User: The target is a PepSY domain-containing protein from Gammaproteobacteria.

Target sequence: MKKLVSAAALCCMLISGGTMAHADHGIISSQQAVAIAVKSVQQMTFKDFGFVVGKLDASWKELEAKQFSVVSIEEGFYIVSAVNSSKAEQVFFKIANNGQVLDVKPVNDF

Starting minibinder sequence: QKKLISPAAIEQQIRLVEYIAKNNPSVADEGRRIIIELRRAGQDAREVNRAFKKVYELILKVRAQ

All structures and outcomes here are computed predictions, untested by experiment.

For the first trial, how does the binder replacement F52N alter the interaction?

Model: The predicted interaction is diminished. Phe52, in the binder's third helix, rests against target Val71, Phe92 and Asn108. With asparagine, no reliable bound arrangement emerges, probably because a small polar side chain cannot cover this largely hydrophobic patch. The starting design remains the parent sequence.

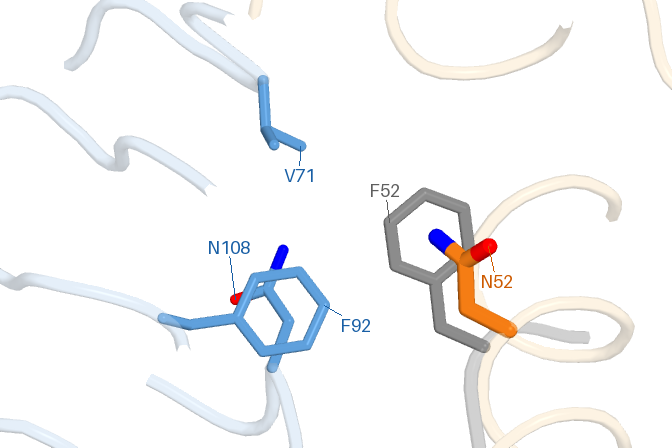
F52N beside target Val71, Phe92 and Asn108, with the old side chain gray, the new one orange and target residues blue. Dashes in these pictures mark polar contacts in a single prediction; only those that persist from model to model count as bonds in the text.

User: Would you expect Y19V to destabilise the complex?

Model: No, predicted stability stays about the same. Tyr19, in the binder's first helix, touches target Ser85. Valine finds no steady partner, and binder Phe52 loses target Asn108, so these contacts seem dispensable here. Tyr19 stays.

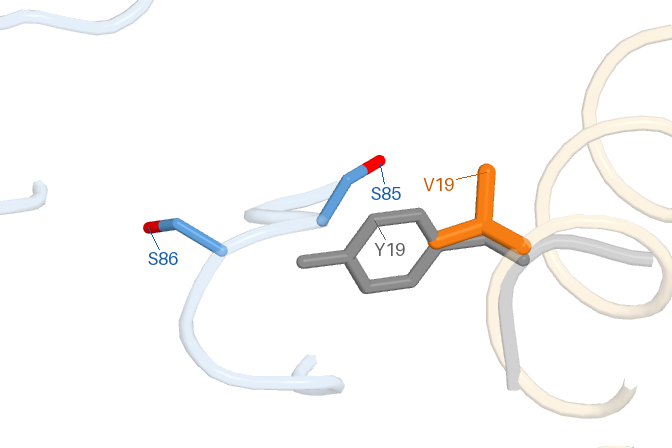
Y19V near target Ser85 and Ser86.

User: Is K53V a stronger or weaker binder than the parent sequence?

Model: Neither, it is predicted to be about on par. Lys53, in the binder's third helix, only grazes target Val107. Valine settles against it, but this hydrophobic contact brings no evident benefit, and the replacement is dropped.

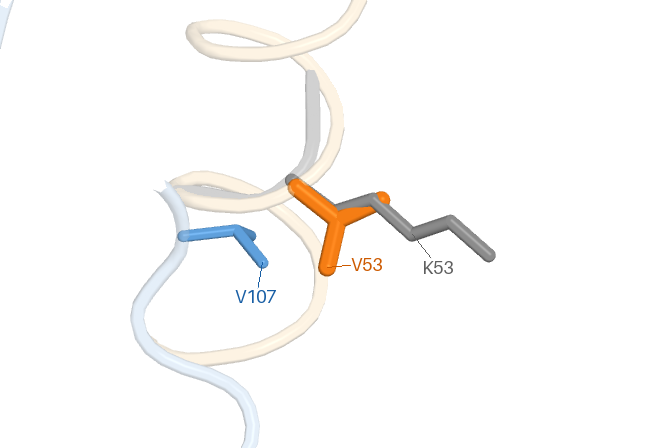
K53V near target Val107.

User: Does L16F leave binding unchanged?

Model: No, predicted binding goes up. Leu16, in the binder's first helix, lies against target Val83 and Gln90. Phenylalanine keeps these and also reaches Ser85, Ala88 and Glu89, suggesting that its broad, flat ring covers this surface more fully. L16F joins the parent sequence.

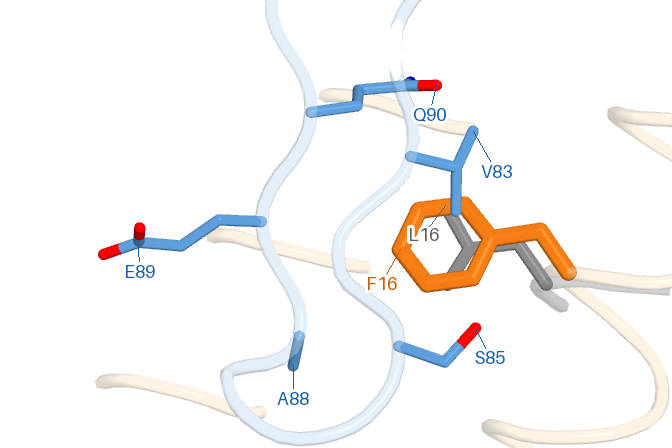
L16F with target Val83, Ser85, Ala88, Glu89 and Gln90.

User: Should K3M be considered a downgrade from the parent sequence?

Model: No, it is modelled as essentially a lateral move. Lys3, in the binder's N-terminal loop, touches target Ser72 and forms a salt bridge with Glu74. Methionine only leans on Glu74, so lysine's charge pairing apparently adds little. The parent sequence stands.

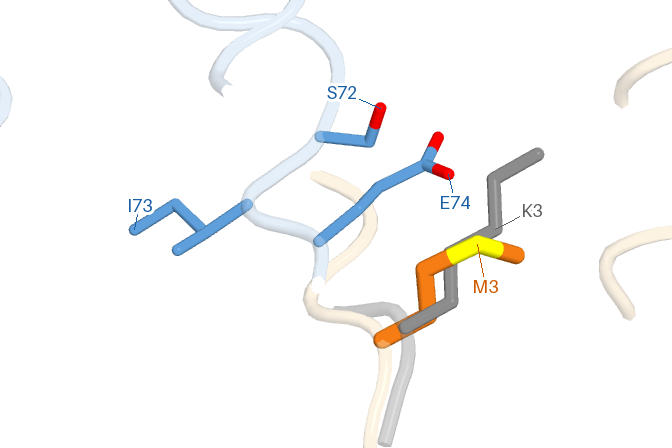
K3M with target Ser72, Ile73 and Glu74.

User: State how K3T alters the interaction.

Model: It leaves the predicted interaction essentially unaltered. The short, neutral threonine loses the salt bridge and merely brushes target Ile73 and Glu74, again suggesting that lysine contributes little. It is not adopted.

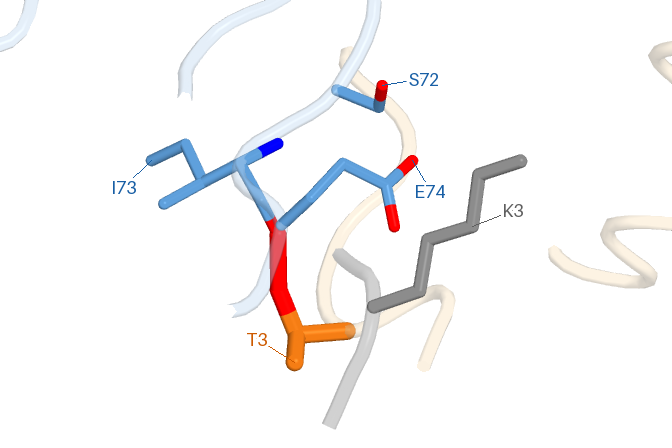
K3T with target Ser72, Ile73 and Glu74.

User: Would you expect F16I to destabilise the complex?

Model: Yes, the complex is predicted to be greatly destabilised. Binder Phe16 spans the target surface around Val83 and Gln90, whereas isoleucine yields no dependable pose. Since its isomer leucine is tolerated, branching next to the backbone may be the difficulty. Phe16 stays.

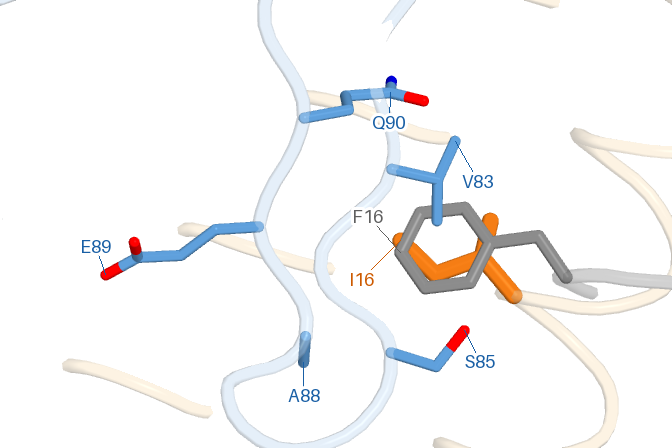
F16I with target Val83, Ser85, Ala88, Glu89 and Gln90.

User: Does Q13N bind more strongly or more weakly than the parent sequence?

Model: More weakly, by prediction. Gln13, in the binder's first helix, hydrogen-bonds to target Gln90. Asparagine does too, but binder Phe16 and Ile59 lose their packing against Gln90, perhaps because the shorter side chain shifts the fit. New hydrogen bonds, from binder Gln12 to target Ser69 and binder Asn49 to target Asn108, do not compensate. Gln13 stays.

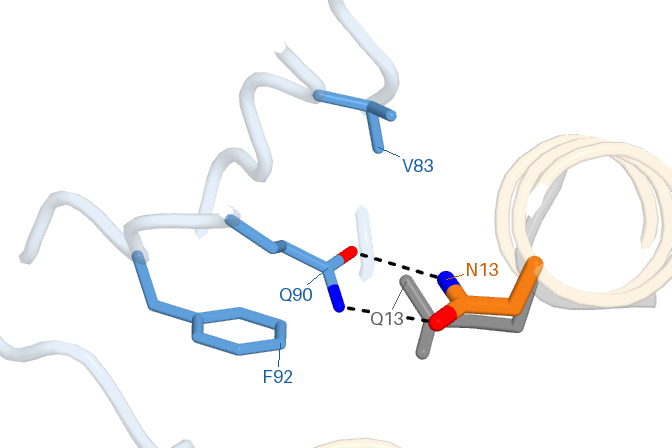
Q13N with target Val83, Gln90 and Phe92.

User: Is binding unchanged by Q13T?

Model: No, computed binding goes down. Threonine also preserves the hydrogen bond to target Gln90, while binder Ile59 again loses contact with it. Glutamine is kept, and its length plausibly lets the bond and the neighbouring packing coexist.

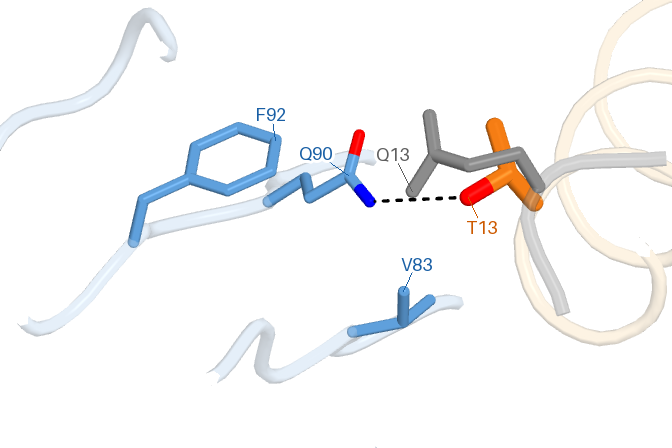
Q13T with target Val83, Gln90 and Phe92.

User: Would I59E count as a downgrade?

Model: Yes, a large predicted downgrade. Ile59, in the binder's third helix, sits against target Gln90. With glutamate the binder cannot be placed reliably, possibly because burying a charge there, near target Glu89, is costly. Ile59 stays.

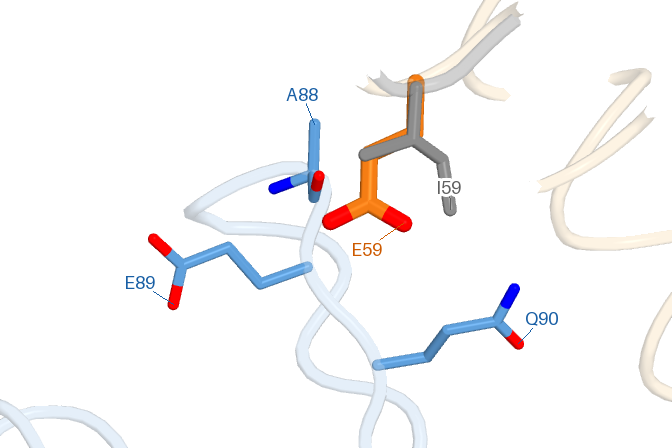
I59E with target Ala88, Glu89 and Gln90.

User: How does K3I alter the interaction?

Model: The modelled interaction is about the same. Isoleucine still touches target Glu74 but gives up the salt bridge and the Ser72 contact, much as methionine does. The parent sequence is unchanged.

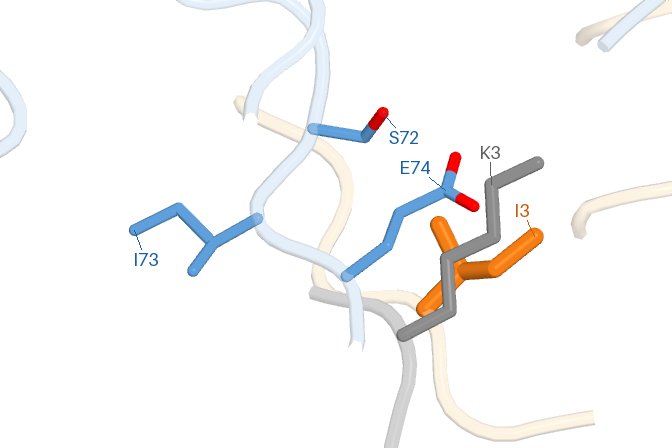
K3I with target Ser72, Ile73 and Glu74.

User: Is F16Y likely to destabilise the complex?

Model: Yes, severe destabilisation is expected. Phenylalanine's fit against target Val83, Ser85 and Ala88 through Gln90 gives way to an uncertain placement. Tyrosine adds only a hydroxyl, which may lack room or a hydrogen-bond partner. Phe16 is retained.

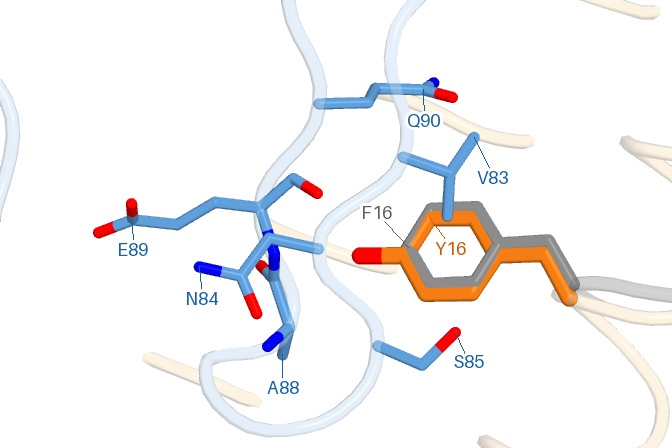
F16Y with target Val83, Asn84, Ser85, Ala88, Glu89 and Gln90.

User: Is A9L stronger or weaker than the parent sequence?

Model: It is predicted to be far weaker. Ala9, in the binder's first helix, nestles against target Val71, and its backbone hydrogen-bonds to target Ser69. Leucine produces no convincing complex, suggesting too little space for its bulk. Ala9 stays.

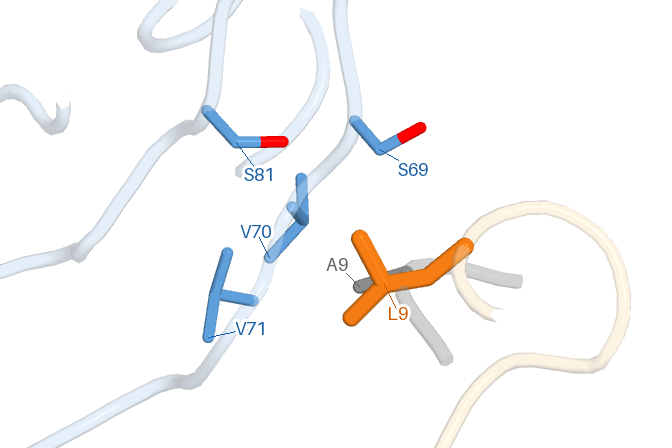
A9L with target Ser69, Val70, Val71 and Ser81.

User: Does A9Q leave binding unchanged?

Model: No, predicted binding falls sharply. Alanine's close approach to target Ser69 and Val71 is again replaced by an unresolved pose. Polar and hydrophobic replacements both fare badly, so size is the likely cause, and alanine is kept.

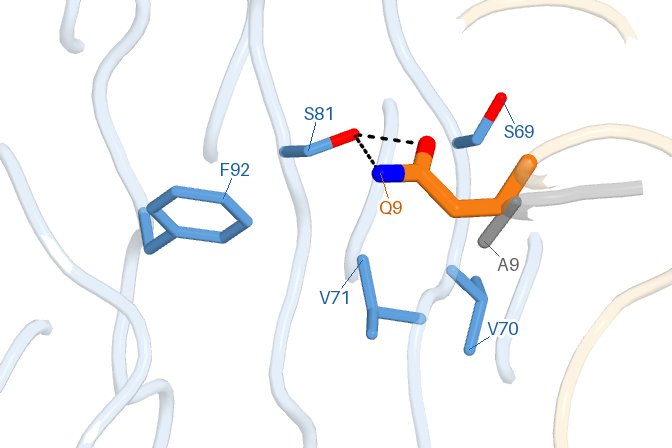
A9Q with target Ser69, Val70, Val71, Ser81 and Phe92.

User: Should we regard F16P as a downgrade?

Model: Yes, the predicted downgrade is large, and no trustworthy binding mode remains. Proline removes the ring covering target Val83 and its neighbours and, lacking a backbone amide hydrogen, probably distorts the binder's first helix. Phe16 remains.

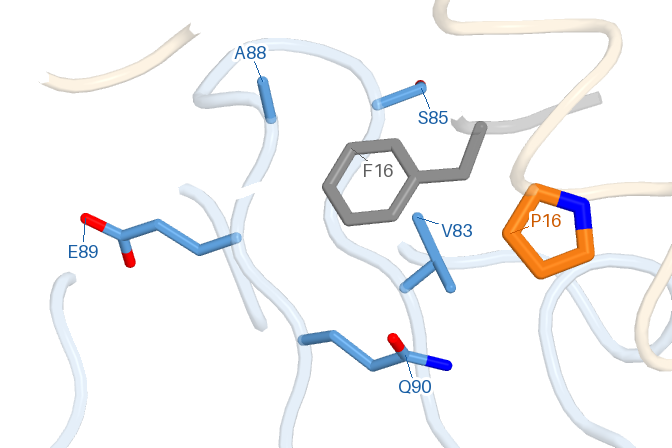
F16P with target Val83, Ser85, Ala88, Glu89 and Gln90.

User: State how K3R alters the interaction.

Model: The predicted interaction is greatly enhanced. Arginine keeps the packing and salt bridge with target Glu74 but leaves Ser72. Binder Ile5 now meets target Val71, binder Tyr19 reaches target Ser86, and binder Asn49 hydrogen-bonds to target Asn108. Meanwhile, binder Leu4 loses its backbone hydrogen bond with target Ile73, and binder Phe52 leaves Val71.

Charge alone is an unlikely explanation, since lysine does no better than neutral residues. Arginine's longer reach and broad guanidinium group may let the binder settle differently, though the contacts do not establish why the gain is so large. K3R joins the parent sequence.

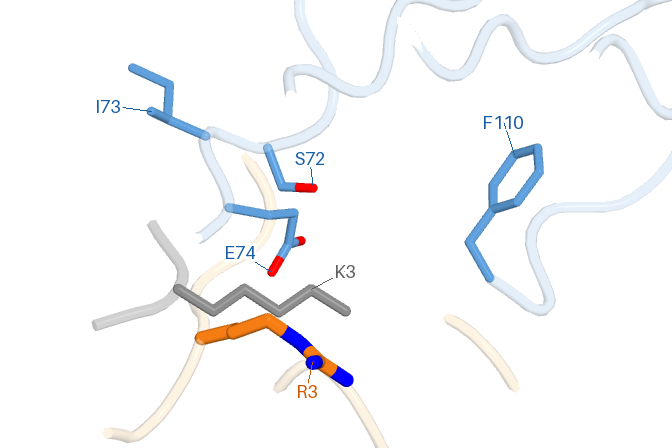
K3R with target Ser72, Ile73, Glu74 and Phe110.

User: Would you expect Y19N to destabilise the complex?

Model: Yes, predicted stability drops steeply. Binder Tyr19 now lies against target Ser85 and Ser86, whereas asparagine hydrogen-bonds to the Ser85 backbone. Binder Phe16 loses Ser85, and the recently gained contacts of binder Ile5 and Asn49 vanish. Binder Arg3, Leu4 and Ser6 gain contacts with target Ser72, Ile73 and Val71, respectively.

Asparagine may therefore undo the arrangement that accompanies Arg3. Valine is tolerated in an earlier parent sequence, so the cause could be asparagine's polarity, its poor helix propensity or the changed background. Tyr19 stays.

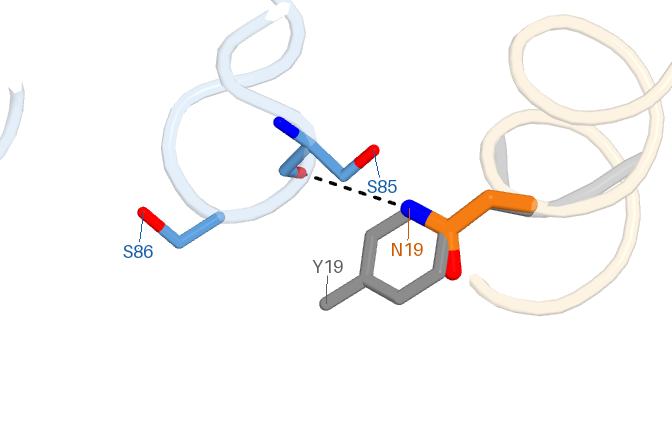
Y19N near target Ser85 and Ser86.

User: Which design is best overall, and what does this target want from a binder?

Model: The best is L16F/K3R, predicted to bind far better than the starting design, with a confidently modelled interface.

Final sequence: QKRLISPAAIEQQIRFVEYIAKNNPSVADEGRRIIIELRRAGQDAREVNRAFKKVYELILKVRAQ

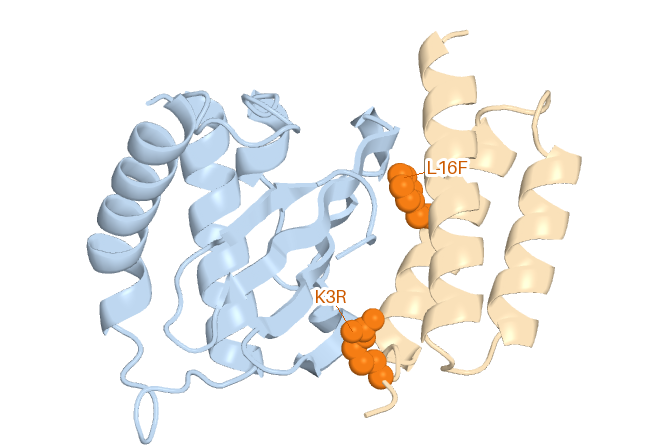
The final complex, with the target pale blue, the binder pale orange and the L16F/K3R side chains as orange spheres.

The predictions favor arginine at binder position 3, paired with target Glu74, and phenylalanine at 16, spread over the patch around target Val83 and Gln90. They also favor a small alanine at 9 against target Val71, a long hydrogen-bonding glutamine at 13 and a hydrophobic isoleucine at 59 beside target Gln90, and phenylalanine at 52 on target Phe92. In the final design, tyrosine suits position 19, next to target Ser85 and Ser86.

Binder Ser6 and Gln12 supply further hydrogen bonds, binder Tyr56 rests on target Pro106 and Val107, and binder Arg63 forms a salt bridge with target Glu89, although no trial tests their importance.

In the binder, the predictions argue against bulk at 9, shorter side chains at 13, isoleucine, tyrosine or proline at 16, asparagine at 19 or 52, and glutamate at 59. Exact shape appears to matter as much as chemical class: lysine and arginine, like phenylalanine and tyrosine, give very different predicted outcomes.